# Mutating a minibinder against UbiE

The target is the ubiquinone/menaquinone biosynthesis C-methylase UbiE from Nitrosomonas.

Target sequence: MRVKPSTITNLAKIATSSIYQRKEDETANSQIYDQIAAGYDNDYGRIFKRVKYEIEIQFSQLPLSSPSIVDVGTGTGENILLAKNFFGSLDEVYGIDISRKMLEIAKEKYPPMQTVQASALSMSNFIHHKVDLVFIHFLLSYVSIDKLLPLVSQLLKPDGYISIASSLLSSWPKGQKLGMSLGLSPSSAKHYIPKSSEELRSKLTDLGFKEADSIEIRKRMIFDSIDDVYRFGFEQGWVYQLFELLGCAGNPEKFAKDWGHIIPYDDEIHIHIGLYKKSRARKETEDLLQL

Starting binder sequence: MDEDLKEFLKKVIEIFEKAIKNNESADELMEKIIGMLKKNKKKKKYRKILREIQRAFWSGGDKDDMKDILEKLRKEKDKLK

Modelled complex:
Amino acid sequence: MRVKPSTITNLAKIATSSIYQRKEDETANSQIYDQIAAGYDNDYGRIFKRVKYEIEIQFSQLPLSSPSIVDVGTGTGENILLAKNFFGSLDEVYGIDISRKMLEIAKEKYPPMQTVQASALSMSNFIHHKVDLVFIHFLLSYVSIDKLLPLVSQLLKPDGYISIASSLLSSWPKGQKLGMSLGLSPSSAKHYIPKSSEELRSKLTDLGFKEADSIEIRKRMIFDSIDDVYRFGFEQGWVYQLFELLGCAGNPEKFAKDWGHIIPYDDEIHIHIGLYKKSRARKETEDLLQL
Amino acid sequence: MDEDLKEFLKKVIEIFEKAIKNNESADELMEKIIGMLKKNKKKKKYRKILREIQRAFWSGGDKDDMKDILEKLRKEKDKLK
């Protein structure tokens, strides 16, 4: 069956739109998480270490002794271990992820965890208890915060908390400037990533959450190897869609040939780490927003 | 000033002094200090101090960074007299 020229043009528009919808595609996200699990032991710039310490500092202000927790996109379960170590004991713990490999690792690390292999956007089908604390850690590059927050609000007890850690669209200013100079539009790939701490804060406040604490990490990232840029950016998923736009996805030799001249590469990642409290005074507003 | 804060700073200074003497990593030092936070939780001033320490270690935390932070901590402790 031959495809008409106008159908080819429409398919190109759909394919461009499908690239951004693929970040919502749970199957594609599962494959990326499985790749990240294999590369876990390389914490470039000590980003995860930095985030861990800030989260522990934020936990110190929580009036909780044995919190119940939903970890949305739990990954390998490191943040549940972090919580267990900080609080000493936890109540019910749910770990949600689309990656079976991630959940197997998480269950080994914290056997009492109730693991749920599902989309974050369908978690209310599996979790019927309200909890003290919800984690949204490094999920927002894959799932729209606008779709996720109402579901999270329903899962929280009155006066419950959200712990958020997210990269920001303001990250990689030199890389973004280079991409724009080549006619690339990285903004079309950033539908889910929060633009800034201010935007993320505003969305949480609009849904009745108060900021208890936040910090923005701005970490200088220096890469002396083009292979490390490829591993961090594509294989570990920090900016994998940029590599698709560059035509270098799955092709480290092409990336090294085309971009090896940028080494040493000196840029910056921006990460929001925040603790947000659900307000009892906002319960009526929450009910209205769920219409 | 808060006697609990003065005692906290004294213990943090001791941890820094040992870490420098023993050539400990920034991570080993931070784990000890976070452990103290668990014992002294809910103190806003302790969280502020820990954030300053962590920010100073953003570049990887070598002996020179530890010495600089130690000197600042000593100055802050002396202000509490």
């Amino acid at each position: 069956m031959r495809v008409k020229p106008s159908t080819i043009t429409n398919l190109a528009k759909i394919a461009t739109s499908s690239i951004y919808q693929r970040k919502e595609d749970e199957t594609a996200n599962s494959q990326i998480y499985d790749q990240i699990a294999a590369g876990y032991d390389n914490d470039y710039g000590r980003i995860f270490k930095r985030v861990k310490y800030e989260i522990e500092i934020q936990f110190s202000q929580l009036p909780l002794s044995s919190p119940s927790i939903v970890d949305v996109g739990t990954g390998t379960g490191e943040n549940i271990l972090l919580a267990k170590n900080f609080f000493g004991s936890l109540d019910e713990v749910y770990g949600i992820d689309i990656s079976r490999k991630m959940l197997e690792i998480a269950k080994e690390k914290y056997p009492p965890m109730q693991t749920v292999q599902a989309s974050a956007l369908s978690m209310s089908n599996f979790i019927h208890h309200k909890v003290d604390l919800v984690f949204i850690h490094f999920l927002l590059s894959y799932v729209s915060i606008d779709k996720l927050l109402p579901l999270v609000s329903q899962l929280l007890k009155p006066d419950g908390y959200i712990s958020i850690a997210s990269s920001l669209l303001s990250s990689w200013p030199k890389g973004q400037k280079l991409g724009m100079s080549l006619g690339l539009s990285p903004s079309s790939a950033k539908h889910y990533i929060p633009k800034s701490s201010e935007e993320l804060r505003s969305k949480l406040t609009d849904l009745g959450f108060k900021e208890a604490d936040s910090i923005e990490i701005r970490k200088r990232m220096i890469f002396d190897s083009i292979d490390d840029v490829y591993r961090f950016g594509f294989e570990q998923g920090w900016v994998y869609q940029l590599f698709e736009l560059l035509g270098c996805a799955g092709n480290p030799e092409k990336f090294a040939k085309d971009w090896g001249h940028i080494i040493p590469y000196d840029d910056e990642i921006h990460i929001h780490i925040g603790l947000y409290k659900k307000s009892r005074a906002r319960k009526e507003t929450e009910d209205l927003l769920q219409l | 000033m808060d006697e609990d804060l003065k005692e906290f700073l004294k213990k943090v200074i001791e941890i820094f002094e040992k870490a420098i003497k023993n050539n400990e990593s920034a991570d080993e030092l931070m784990e000890k200090i976070i452990g103290m936070l668990k014992k002294n939780k809910k103190k806003k001033k302790y969280r502020k101090i820990l954030r300053e320490i962590q920010r100073a270690f953003w570049s990887g935390g070598d002996k020179d960074d530890m010495k600089d932070i130690l000197e600042k901590l000593r100055k802050e402790k002396d202000k509490l007299k």

All structures and changes in binding here are computed predictions, not measurements.

## 1. D27E, L37T, L50F

The starting binder is the first template, and adding D27E, L37T and L50F is predicted to be strongly deleterious. In the template, D27 on helix 2 forms a salt bridge with target R46, while binder L37 and L50 both rest against target I57. The mutant cannot be placed reliably on the target, and no single mutation can be blamed.

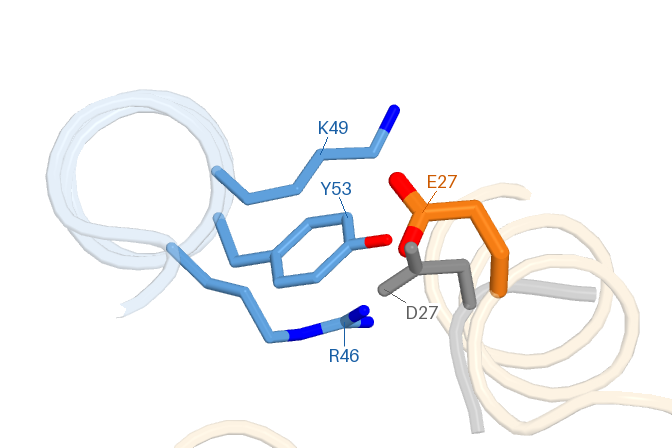
D27E overlaid on the template's pose, with the old side chain in gray, the new one in orange and target R46, K49 and Y53 in blue. Each close-up shows one of several predicted models, with close polar atoms joined by dashes; the discussion ignores those that don't recur across predictions.

## 2. E31L, K42R, Q54K

The predicted effect of E31L, K42R and Q54K is strongly negative. In the template, E31 pairs with target K52, loop residue K42 makes a backbone hydrogen bond with target S60, and Q54 on helix 3 hydrogen-bonds to target R50 and E54. No dependable complex emerges to show which change matters.

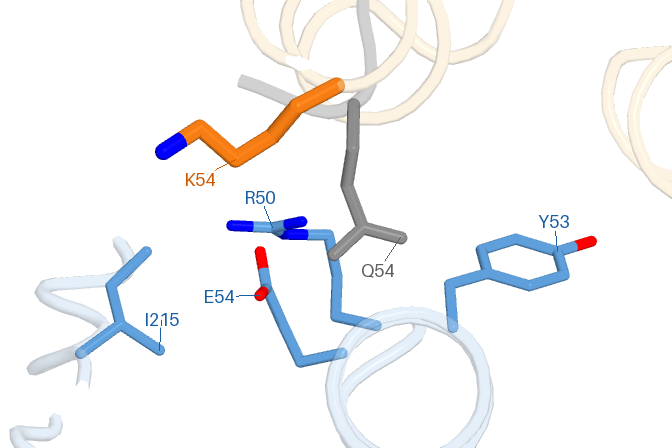
Q54K superimposed on the template's pose, beside target R50, Y53, E54 and I215.

## 3. D27K, K42Y, S59N

Together, D27K, K42Y and S59N are predicted to be very harmful. D27K reverses the charge facing target R46 and K49, so repulsion is plausible. However, the binding mode is uncertain, and the loop mutations near target S60 and K219 could also contribute.

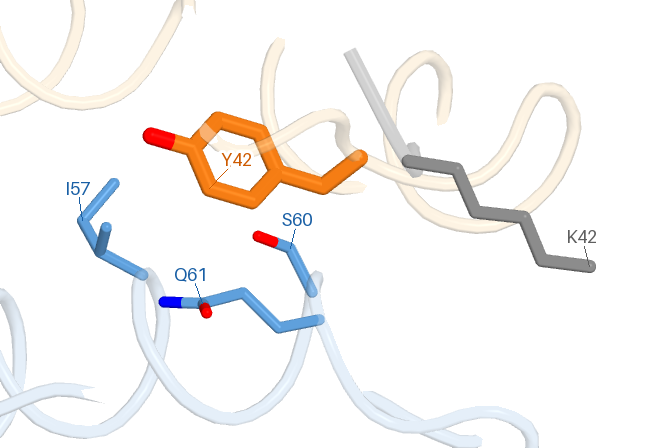
K42Y with target I57, S60 and Q61.

## 4. L50E, Q54F

Pairing L50E with Q54F is predicted to be severely damaging. One mutation puts a charge where leucine meets the hydrophobic target I57, and the other replaces a hydrogen-bonding amide with a bulky ring. Either might explain why the design finds no convincing position on the target.

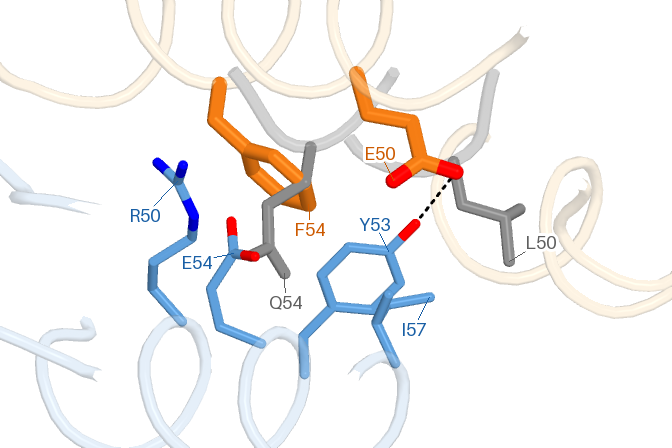
Q54F and L50E with target R50, Y53, E54 and I57.

## 5. D27N

D27N alone is predicted to be highly deleterious. Besides pairing with target R46, the template's aspartate lies against target K49 and hydrogen-bonds to target Y53. Asparagine has nearly the same shape without the charge, yet yields no reliable complex, suggesting that this basic patch needs an acidic partner.

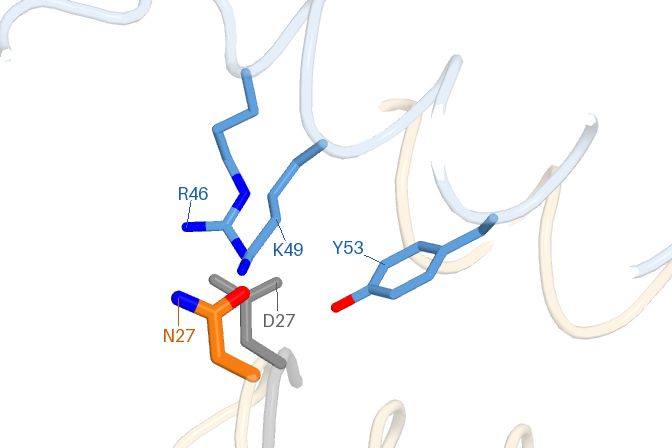
D27N laid over the template's pose, near target R46, K49 and Y53.

## 6. Q54E

For Q54E, the predicted effect is large and negative. The template's glutamine hydrogen-bonds to target E54 and the backbone of target R50. Glutamate cannot donate such bonds and would bring like charges together. That is a likely cause, though the modelled complex is too uncertain to confirm it.

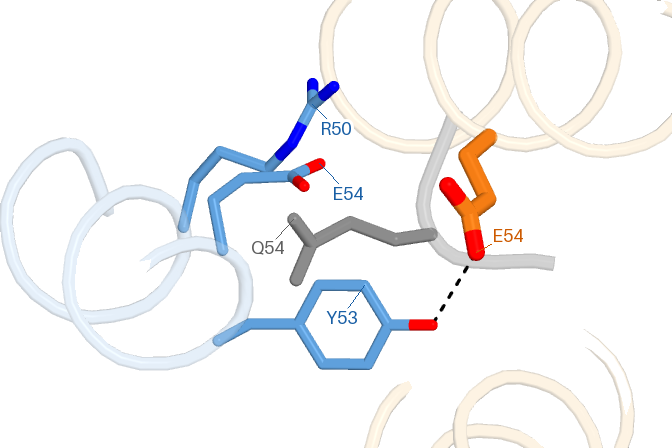
Q54E with target R50, Y53 and E54.

## 7. E31N, R55K, S59G

The combination of E31N, R55K and S59G is predicted to be beneficial, and this design becomes the template. Binder position 31 gives up its salt bridge with target K52 and only grazes target Y53. Binder positions 55 and 59 lose their faint contacts with target R50 and K219.

Elsewhere, binder I34 gains packing against target Y53, and binder R47 a salt bridge with target D213. Binder K38 shifts its hydrogen bond from the backbone of target N85 to that of F86, while binder Q54 loses its hydrogen bonds. The benefit may come from this resettling, but cannot be assigned to one mutation.

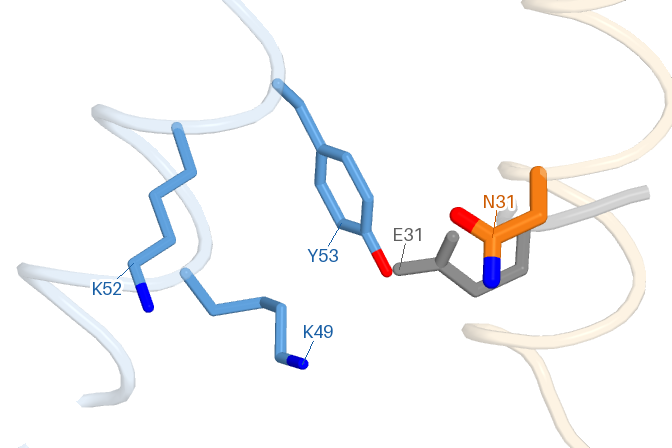
E31N with target K49, K52 and Y53.

## 8. K42I

K42I is predicted to be harmful, so the template keeps its lysine. That loop residue only brushes target S60, Q61 and P63, whereas isoleucine packs against S60. Binder I34 and R51 also add packing, and the hydrogen bond from binder K38 returns to target N85. These contacts do not explain the loss.

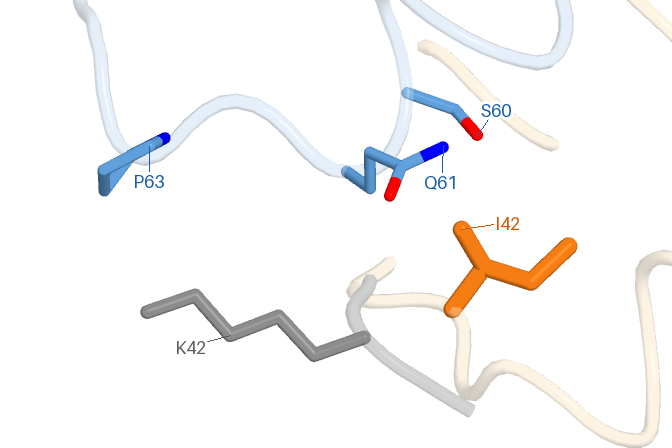
K42I beside target S60, Q61 and P63.

## 9. L37F, R51L, G60F

Introducing L37F, R51L and G60F is predicted to be very damaging. The template's R51 forms salt bridges with target E54 and D213, which leucine cannot do. The phenylalanines add bulk, one against target I57 and S60 and the other in a loop near target R46. With no trustworthy placement of the mutant, these possible causes remain entangled.

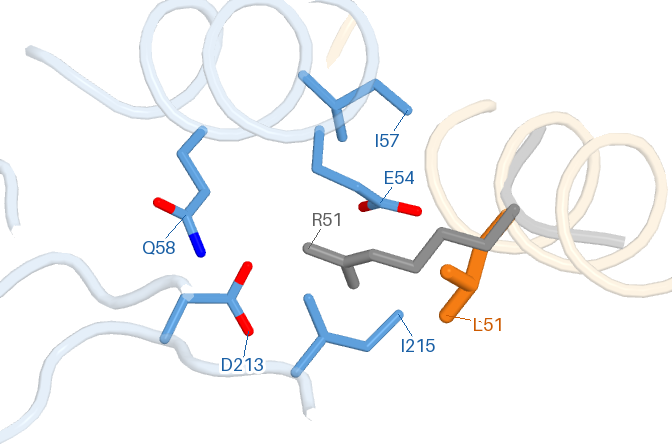
R51L among target E54, I57, Q58, D213 and I215.

## 10. K38V, L50I, W58E

K38V, L50I and W58E have a negative predicted effect. Binder V38 still touches target F86 but loses the hydrogen bond to its backbone, and binder I50 keeps the contact with target I57. Binder E58 gains a salt bridge with target R50 and a backbone hydrogen bond to target K219. These may not repay the loss of tryptophan's packing against target R50, I217 and K219 and its bond to target G45, although W58E is not tested alone.

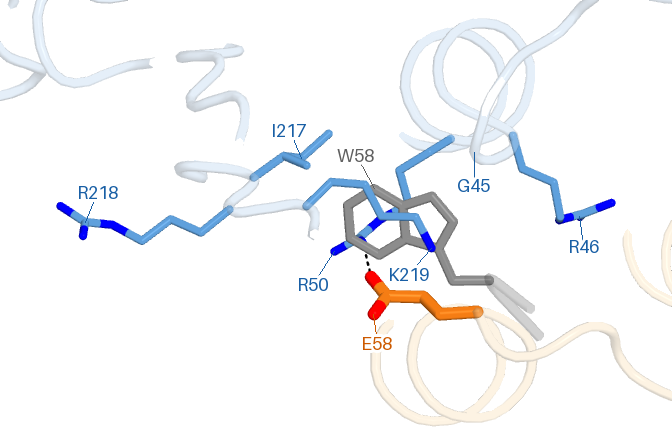
W58E with target G45, R46, R50, I217, R218 and K219.

## 11. Q54N

Q54N is predicted to be advantageous and is carried forward. In the outgoing template, Q54 lies against target R50 and Y53 without hydrogen bonding. Asparagine, one methylene shorter, bonds to target E54 and the backbone of target R50, so the shorter amide appears to fit this site better. Binder I34 also gains contact with target F86, while binder R47 loses its salt bridge with target D213.

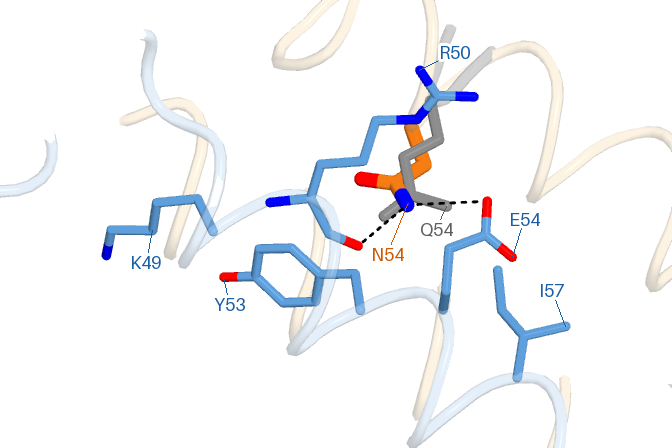
Q54N surrounded by target K49, R50, Y53, E54 and I57.

## 12. K41N, W58Y

K41N with W58Y is predicted to be neutral, and the template is unchanged. Binder position 41 loses only a glancing contact with target S60. Tyrosine covers the same target residues as the template's tryptophan, R46, K49, R50 and Y53, suggesting that either ring can serve. Binder I34 reaches target I57 and binder R47 regains target D213, without a clear benefit.

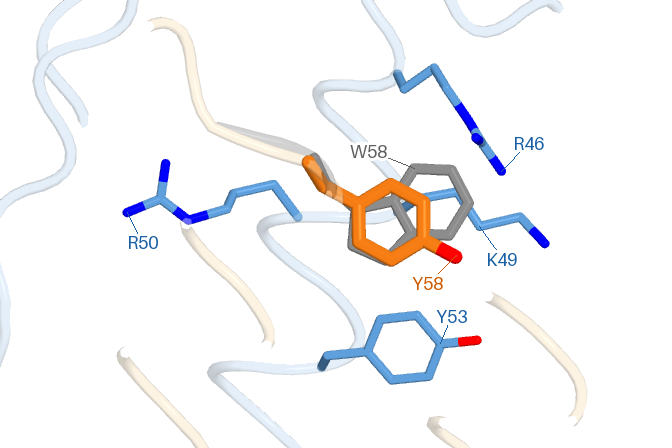
W58Y against target R46, K49, R50 and Y53.

## 13. L50A, W58Y

The predicted effect of L50A with W58Y is positive, and both mutations enter the template. Binder A50 still meets target I57, and binder Y58 keeps the tryptophan's partners. Comparison with design 12 points toward L50A, perhaps because a small side chain lets helix 3 settle more comfortably. The contacts do not establish this: binder I34 and R47 make the same gains in both designs, which also differ at position 41.

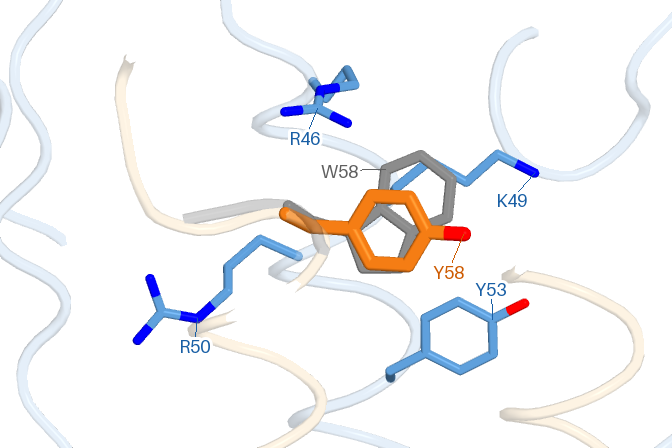
W58Y with target R46, K49, R50 and Y53 around it.

## 14. D27E

On its own, D27E is predicted to be tolerated, with no gain, so the template keeps aspartate. That residue now forms its salt bridge with target K49. Glutamate preserves the bridge but loses the packing there and the hydrogen bond to target Y53, which bonds to binder N31 instead. Alongside design 5, this suggests that charge matters more than length here.

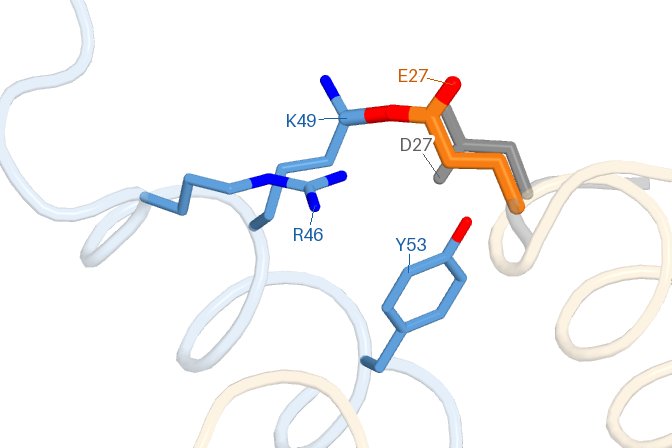
D27E beside target R46, K49 and Y53.

## 15. L37M, R51Y, Y58D

L37M, R51Y and Y58D are together predicted to be strongly deleterious. They alter the leucine touching target I57 and S60, remove the arginine that pairs with target E54 and D213, and take the ring away from the patch around target R50. No credible complex results, and the individual costs cannot be separated.

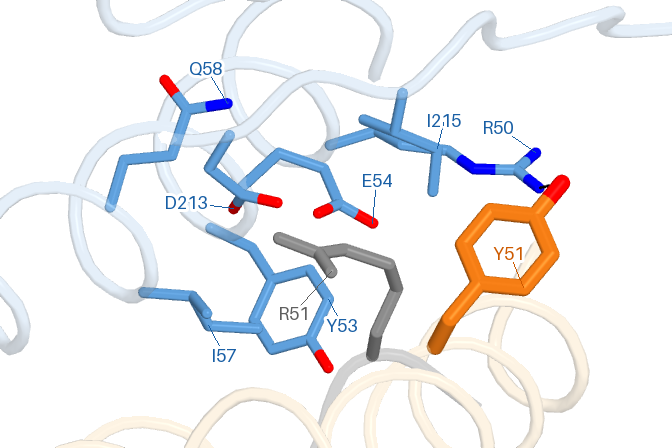
R51Y with nearby target residues including E54, I57, D213 and I215.

## 16. D27E, K75E

Combining D27E with K75E is predicted to be harmless but no improvement, and neither is kept. Here binder E27 leans on target K49 without a salt bridge and uses its backbone to bond to target Y53, which also bonds to binder N31. The acid therefore seems not to need one fixed pairing. Binder position 75, on helix 4, has no lasting target contact with either charge.

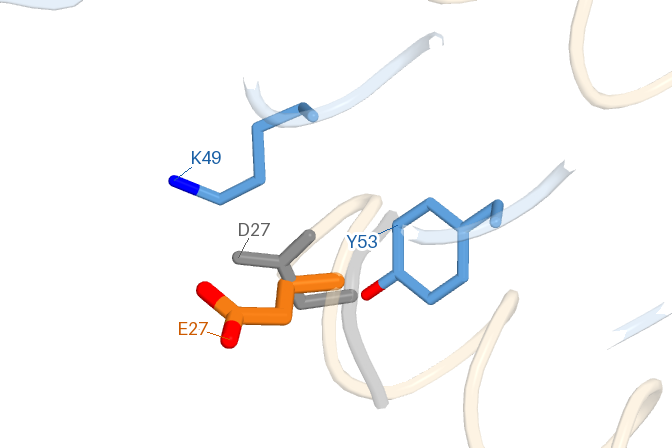
D27E with target K49 and Y53.

## 17. M30I, L37N, K55E

The mutations M30I, L37N and K55E are predicted to be harmful and are dropped. Binder I30 retains the contact with target Y53, now joined by binder I34, and binder E55 turns packing against target R50 into a salt bridge. Binder N37, however, loses target I57 and scarcely reaches target S60. That lost hydrophobic contact is a plausible cause, though it is not isolated.

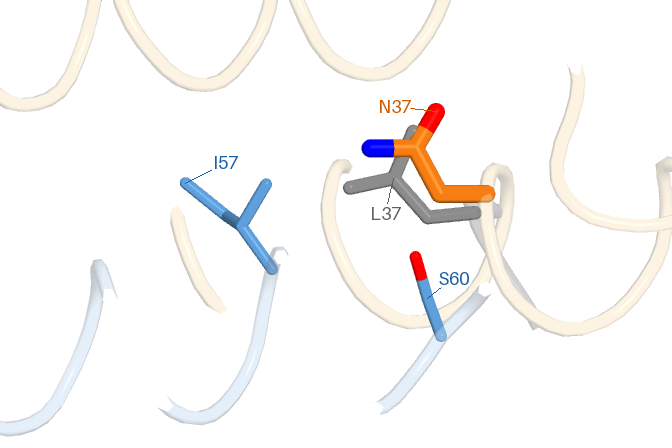
L37N with target I57 and S60.

## The final design

Design 13 is the best overall, with a large predicted improvement over the start. It carries E31N, L50A, Q54N, R55K, W58Y and S59G, and its interface is modelled with confidence.

Final binder sequence: MDEDLKEFLKKVIEIFEKAIKNNESADELMNKIIGMLKKNKKKKKYRKIAREINKAFYGGGDKDDMKDILEKLRKEKDKLK

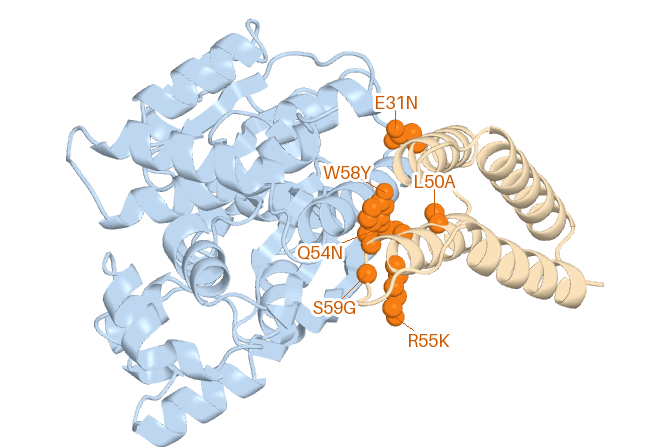
The whole final complex, with the target in pale blue, the binder in pale orange and side chains that differ from the start as orange spheres.

## What this target wants from a binder

The predictions favor binder helices 2 and 3 lying along the target helix that carries Y53 and I57. Nonpolar binder residues M30, I34, L37 and A50 cover this center, and alanine is enough at position 50. Beside them, binder position 54 does best with a short, neutral amide that bonds to target E54 and the backbone of target R50.

At the target's basic patch of R46, K49 and R50, the predictions favor an acid at binder position 27 and an aromatic ring, tyrosine or tryptophan, at 58. Target E54 and D213 are met by binder R51, with binder R47 also reaching D213, while binder K38 holds the edge at target F86.

The clearest binder changes to avoid, each predicted to be damaging alone, are neutralizing position 27, putting an acid at 54 and placing isoleucine at 42. Replacing R51, making 37 polar and putting an acid at 58 also look unfavorable, though that evidence comes only from combined mutations.